The starting design was a nanobody that sat against a largely helical face of a DUF222 domain-containing protein from Mycobacterium, reaching it with all three CDR loops and part of its framework.

Target sequence: MTTSPEQREPVNIDDDVAFITEQMERLKELGDRDGTGNILDDEDVYDLSVRWGTALAGRLPRIAHYSATGALTDCDEHRFQSLCDGLRELSPLIERFKLTHPDLAGCPDTRANGRHRQKKPAAKRRRLLAR

Starting nanobody: QVQLQESGGGLVQAGGSLRLSCAASGSIFSDDVMGWYRQAPGKEREFVAAISSRGNIAYADSVKGRFTISRDNAKNTVYLQMNSLKPEDTAVYYCAVDEGSRSSRFYWGQGTQVTVSS

Predicted starting complex, target first:
Amino acid sequence: MTTSPEQREPVNIDDDVAFITEQMERLKELGDRDGTGNILDDEDVYDLSVRWGTALAGRLPRIAHYSATGALTDCDEHRFQSLCDGLRELSPLIERFKLTHPDLAGCPDTRANGRHRQKKPAAKRRRLLAR
Amino acid sequence: QVQLQESGGGLVQAGGSLRLSCAASGSIFSDDVMGWYRQAPGKEREFVAAISSRGNIAYADSVKGRFTISRDNAKNTVYLQMNSLKPEDTAVYYCAVDEGSRSSRFYWGQGTQVTVSS
């Protein structure tokens, strides 16, 4: 039960979480405007597509790496879980706007919260991303 | 502020290879994400690949297995090795830096033309 936390500084995911959350909100807004027949401003679609790729390709994998290595606090694991759940729910919009699909394999599933916990299978490390 | 300069574009036959470089100068960030985007005529700019300062990498599905992103943190330079090029890879390729700050600022290069002929 004794721990010695002095050896490392806590990782900070606040900026990554905030940035990803902002892009998810922008995607929802575009989805709402498109669904009402409004003409989408090319600058709004362009701005989202620019931010989405780097944010979810770089920032989200960084958070997932911290989760896989045990570097997140319990609080930050919950924030990561919420991001993952939100991104799963946005899958139809991600597809509709032809955005990069986030890698959610490292994400916990909220609907499995009351079930047995499972670690990700290590046997599937031959993904195309790892080439 | 950050300034980005791309290089390495050109004309190449289908099946060929090119290597893009992008050097960053100015204020450098410890948690940045550097990446490549491309824009074909008449299309929106699209994500190609990104790499974090800690080495995490992601690729667009259309380029997985053909393109390799890497970075040299000491030179603040990101590279994109493009192999097995196809005519649909023809575009202006842009380097981008997401500084990773709370401000969410992005910085862009001027772009380099890549043309893949049949």

With residues numbered sequentially along each chain, the nanobody's framework residues Y37, R45, F47 and W108 lay along the target's Y46 to A57 stretch. CDR1 and CDR2 extended the contact to the target's P61, R62 and Y66, while CDR3 met its D15, F19, V50, R51, T54 and R59. Every structure and outcome here was computed, and none was measured. Each variant was compared with the reference, meaning the best design up to that point.

The first mutation, E99D, shortened an acidic CDR3 residue that had no lasting contact with the target. Predicted affinity was essentially unchanged. The aspartate made no steady contact either. Elsewhere, the nanobody's S104 gained a hydrogen bond to target R51, and its Y37 lost some of its hold on target T54.

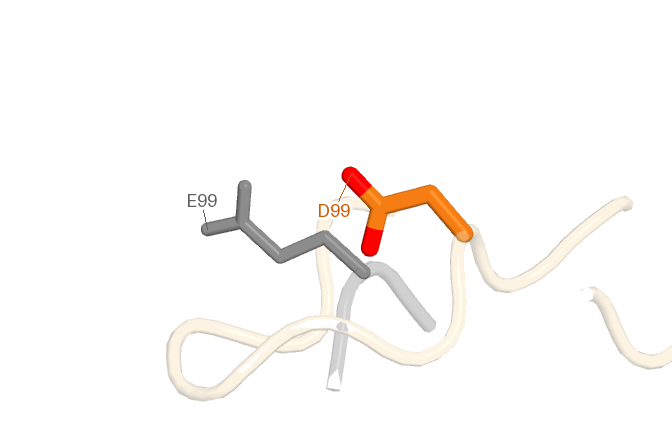
Close-up of E99D, with the old side chain in gray and the new one in orange; target residues, blue in these close-ups, are too distant to be drawn here. Each close-up shows one of several predicted models, with close polar atoms joined by dashes; the discussion ignores those that don't recur across predictions.

S101R put a long, positive side chain in CDR3, where serine had only grazed the target's D15 and R59. The variant was about level with the reference in predicted affinity. The pose shifted, but arginine merely brushed the same residues and formed no salt bridge with the acidic one.

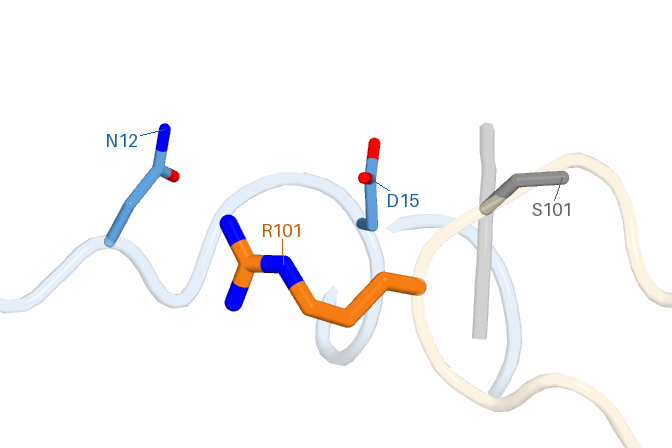
S101R, shown with target residues N12 and D15.

In CDR2, S52T added a methyl group to a serine that lightly touched target R62. Predicted affinity was far lower, and the nanobody could not be placed reliably. Such a faint contact does not explain the loss, though a branched side chain may have crowded the loop.

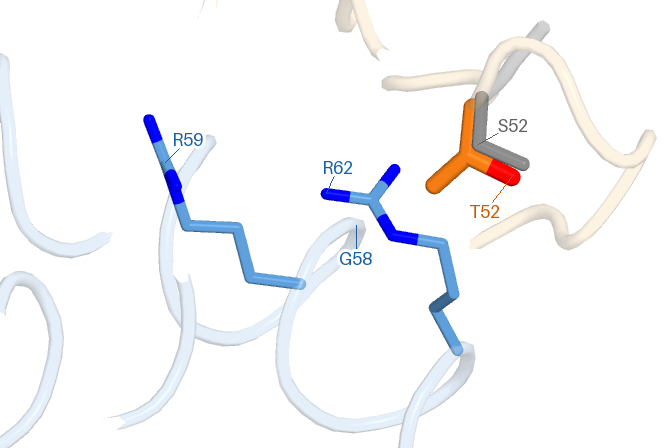
S52T, laid onto the reference's pose, with target residues G58, R59 and R62.

F106G removed the CDR3 aromatic ring that rested against the target's V50, R51 and T54. This gave a much lower predicted affinity and no dependable model of the complex. The ring probably supplied important nonpolar packing, which glycine has no side chain to replace.

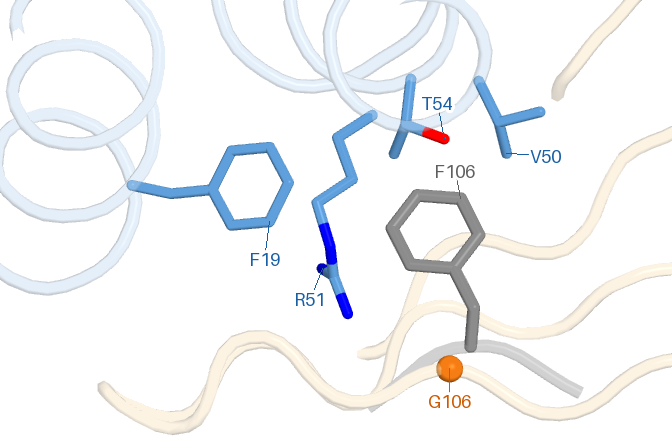
F106G, with target residues F19, V50, R51 and T54.

A58L enlarged a CDR2 alanine that sat against target A57. Predicted affinity was lower. Leucine reached the target's L56 and T100 as well, but the pose moved, and the nanobody's V33 lost contact with target G58. The extra bulk may have pushed the partners out of their preferred fit.

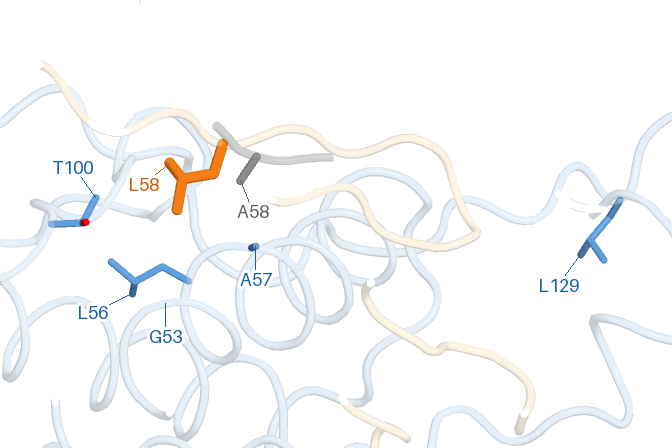
A58L among target residues G53, L56, A57, T100 and L129.

F106S offered a small polar residue in place of the ring that covered target V50, R51 and T54. Affinity was predicted to be far lower, with no trustworthy binding position. Like glycine, serine presumably left too much of that surface uncovered.

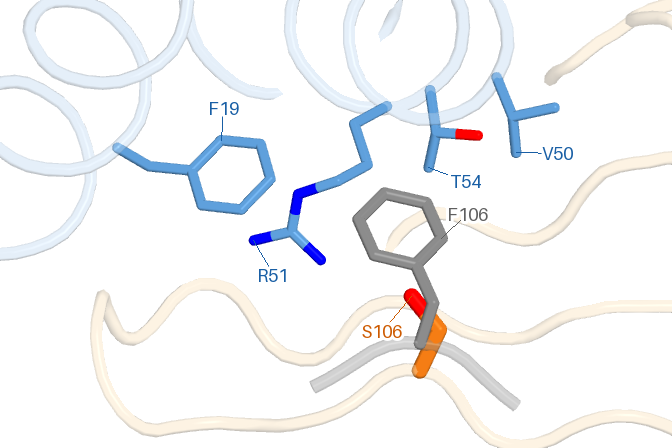
F106S, with target residues F19, V50, R51 and T54.

D98P replaced a CDR3 aspartate that leaned on target T54 and formed a salt bridge with target R59. The variant had lower predicted affinity. Proline only skimmed that threonine, and the pose shifted. The nanobody's D31 traded its backbone hydrogen bond to target R62 for a salt bridge, which apparently did not make up for removing a polar group and constraining the loop.

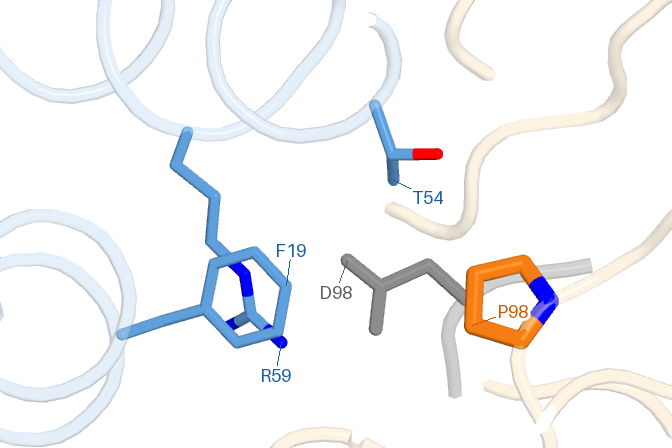
D98P beside target residues F19, T54 and R59.

S104T altered a CDR3 serine that touched target F19 and hydrogen-bonded through its backbone to target R51. Predicted affinity held about steady. Threonine kept the F19 contact but lost the hydrogen bond as the pose adjusted, suggesting that this bond was dispensable.

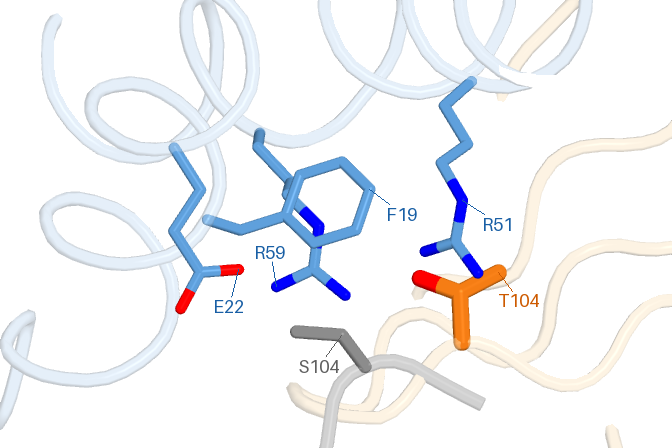
S104T, with target residues F19, E22, R51 and R59.

D98Y swapped the aspartate next to target T54 and R59 for a large aromatic residue. The result was a far lower predicted affinity, and no convincing complex emerged. Tyrosine, like proline, gave up the negative charge, and it was probably too large for the space as well.

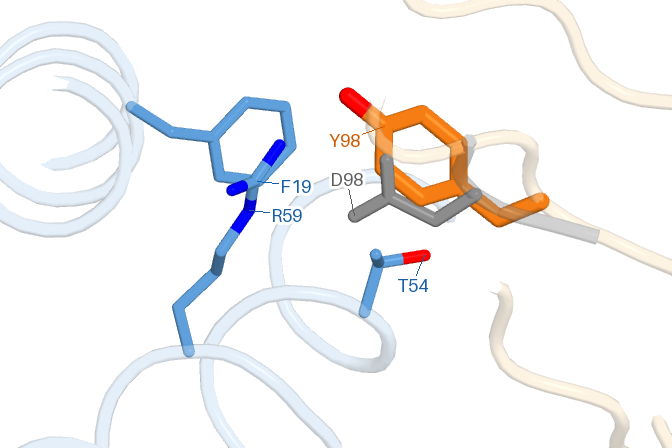
D98Y beside target residues F19, T54 and R59.

A58F placed a ring where the CDR2 alanine met target A57. Predicted affinity came out much lower, and the nanobody's placement was uncertain. Alanine, leucine and phenylalanine thus fared progressively worse with size, as one would expect of a tight spot.

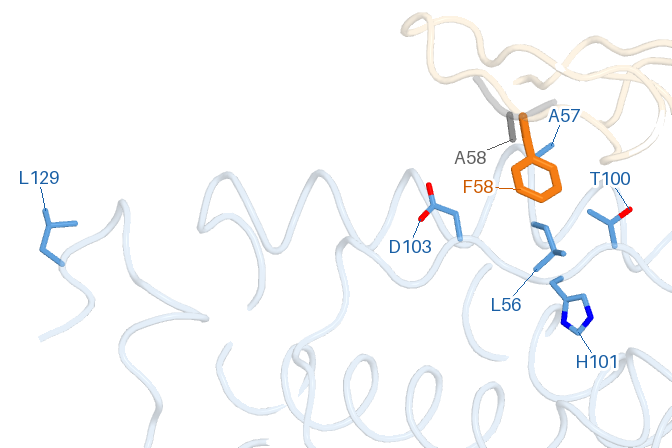
A58F, with nearby target residues including L56, A57, T100 and H101.

Y59D made an acid of the neighboring CDR2 tyrosine, which had no consistent contact with the target. Predicted affinity was higher, and this variant became the reference. Aspartate only just reached target T100, while the nanobody's A58 gained contact with target L56 and its V33 and Y37 each lost some packing. These contacts do not clearly explain the gain.

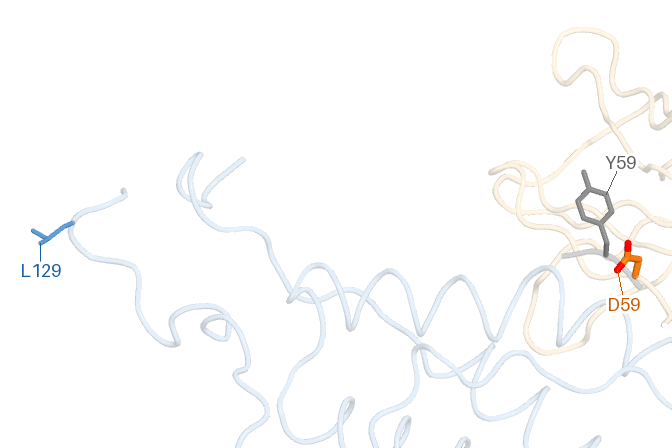
Y59D, shown with target residue L129.

On that background, G100Q added a side chain to a CDR3 glycine whose backbone hydrogen-bonded to target R59. The variant showed higher predicted affinity, so the reference now carried Y59D/G100Q. Glutamine lay against that arginine and hydrogen-bonded to its backbone. Its length and neutral amide probably let it combine packing with polar contact in a way glycine could not.

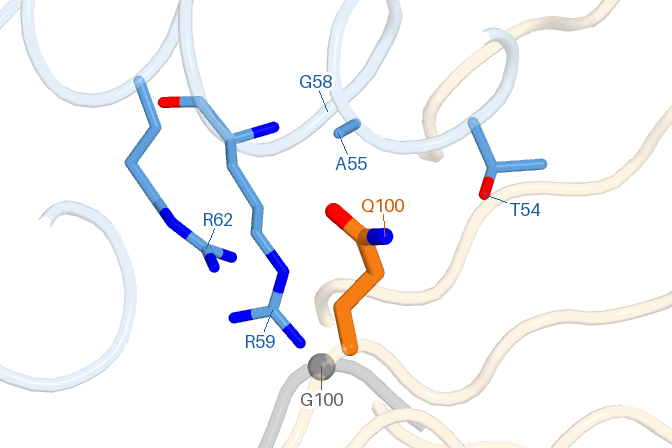
G100Q, with target residues T54, A55, G58, R59 and R62.

F106E brought a negative charge to the ring's position against target V50, R51 and T54. Predicted affinity was lower than the reference's. Glutamate made only glancing contact there and no salt bridge with the arginine, and the nanobody's V33 came away from target T54. As with glycine and serine, the likely problem was the loss of a broad nonpolar surface.

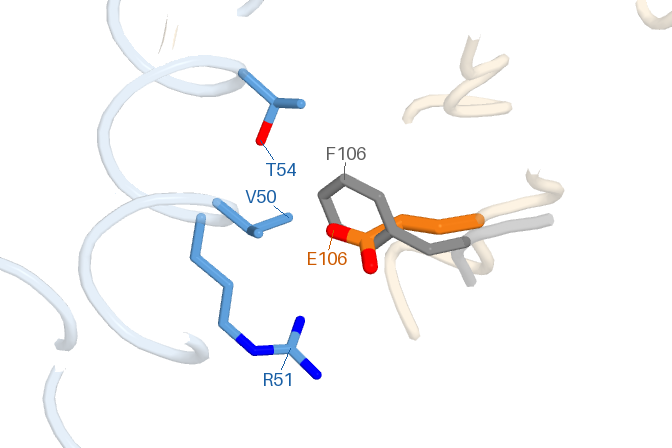
F106E facing target residues V50, R51 and T54.

R54E reversed the charge of a CDR2 arginine that had begun hydrogen-bonded to target Y66 but by now only brushed the target's H65 and Y66. Predicted affinity moved higher, and the mutation joined the reference. Glutamate itself had no steady partner. However, the nanobody's A50 now touched target T54, and its Q100 gained hydrogen bonds to that residue's backbone and to target R62. Less positive charge may have helped the nanobody settle on this arginine-bearing helix.

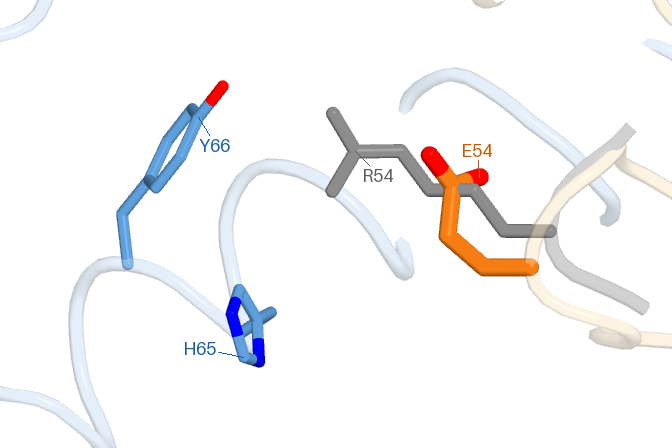
R54E, with target residues H65 and Y66.

D59Y restored the original CDR2 tyrosine in place of the aspartate that grazed target T100. The reversal left predicted affinity lower. Tyrosine made the same faint contact. The nanobody's D61 gained a hydrogen bond to target H101, while its S103 lost a backbone bond to target R59. Aspartate had now been preferred in two backgrounds, perhaps through an indirect effect of charge or shape.

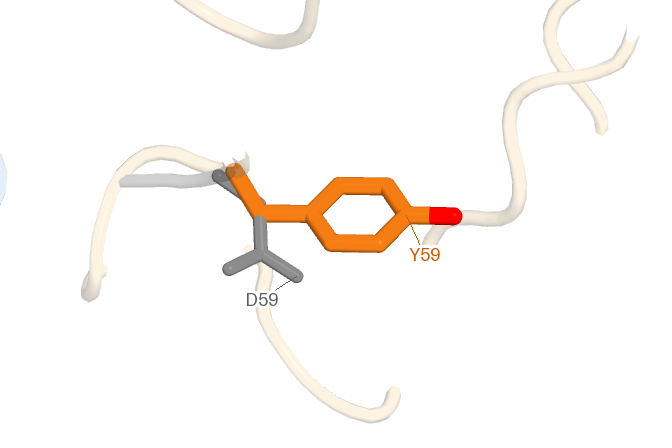
D59Y, with no target residue close enough to be drawn.

R102H changed the CDR3 arginine that lay against target D15 and formed a salt bridge with it. There was little difference in predicted affinity, and the reference kept arginine. Histidine preserved the contact and supplied a hydrogen bond, so a polar partner seemed sufficient here.

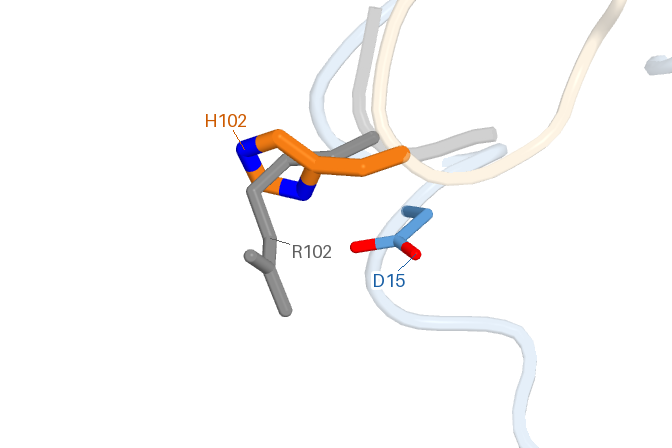
R102H next to target residue D15.

S104P replaced the CDR3 serine that touched target F19 and, in this reference, hydrogen-bonded to target R59. Predicted affinity was far lower. Proline retained the F19 contact but not the bond, and hydrogen bonds from the nanobody's Q100 to target T54 and from its S103 to target R59 also disappeared. Since threonine had been tolerated earlier, proline's rigid backbone and missing hydroxyl are plausible causes of the wider disruption.

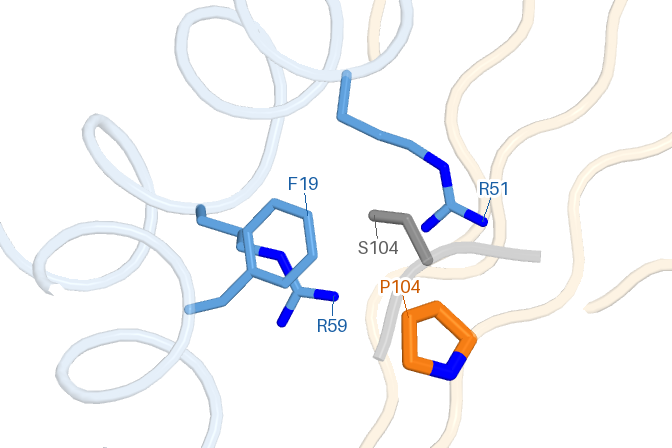
S104P, with target residues F19, R51 and R59.

I51P put proline at the start of CDR2, where isoleucine made only marginal contact with target A57. The variant's predicted affinity was much lower, with no reliable arrangement of the complex. The lost contact hardly accounts for that. More likely, proline disturbed the strand that supports the loop.

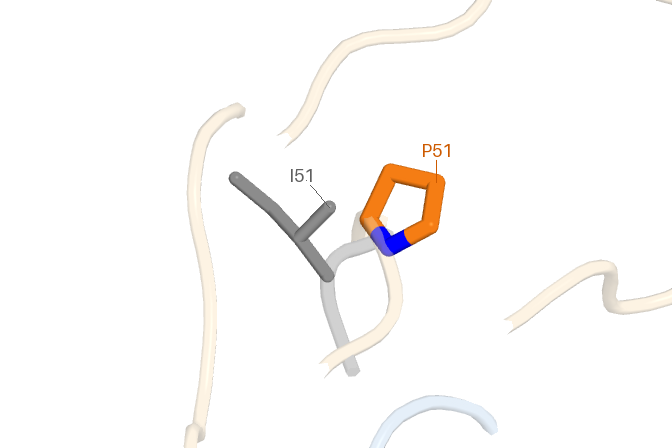
I51P, with no target residue near enough to be drawn.

The best design overall was R54E/Y59D/G100Q. Its predicted affinity was far higher than that of the starting nanobody, and its interface was modelled with confidence.

Final nanobody: QVQLQESGGGLVQAGGSLRLSCAASGSIFSDDVMGWYRQAPGKEREFVAAISSEGNIADADSVKGRFTISRDNAKNTVYLQMNSLKPEDTAVYYCAVDEQSRSSRFYWGQGTQVTVSS

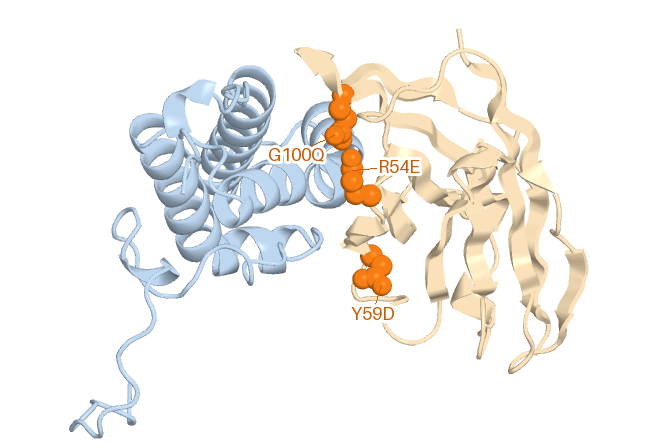
The whole final complex, with the target in pale blue, the nanobody in pale orange and the side chains that differ from the start as orange spheres.

Taken together, the predictions favored a binder that covered the target's V50, R51 and T54 with a large nonpolar side chain. The nanobody's F106 filled that role, and the small or charged replacements all lowered predicted affinity. Its Y37, F47 and W108 lined the same helix, although they were never mutated.

Around the target's T54, R59 and R62, the predictions favored a polar CDR3. That meant aspartate at nanobody position 98, glutamine at 100 and serine or threonine at 104, the last also touching target F19. In the final model D98 hydrogen-bonded to target T54 and no longer formed its salt bridge, while Q100, S101, S103 and S104 all hydrogen-bonded to target R59. Target D15 accepted either arginine or histidine at nanobody position 102.

In CDR2, the models preferred a small alanine at 58 against the target's L56 and A57, an unbranched serine at 52, and acidic residues at 54 and 59, even though those acids made little direct contact. The changes to avoid, by these predictions, were added bulk at nanobody positions 52, 58 and 98, loss of the ring at 106, and proline at 51, 98 or 104.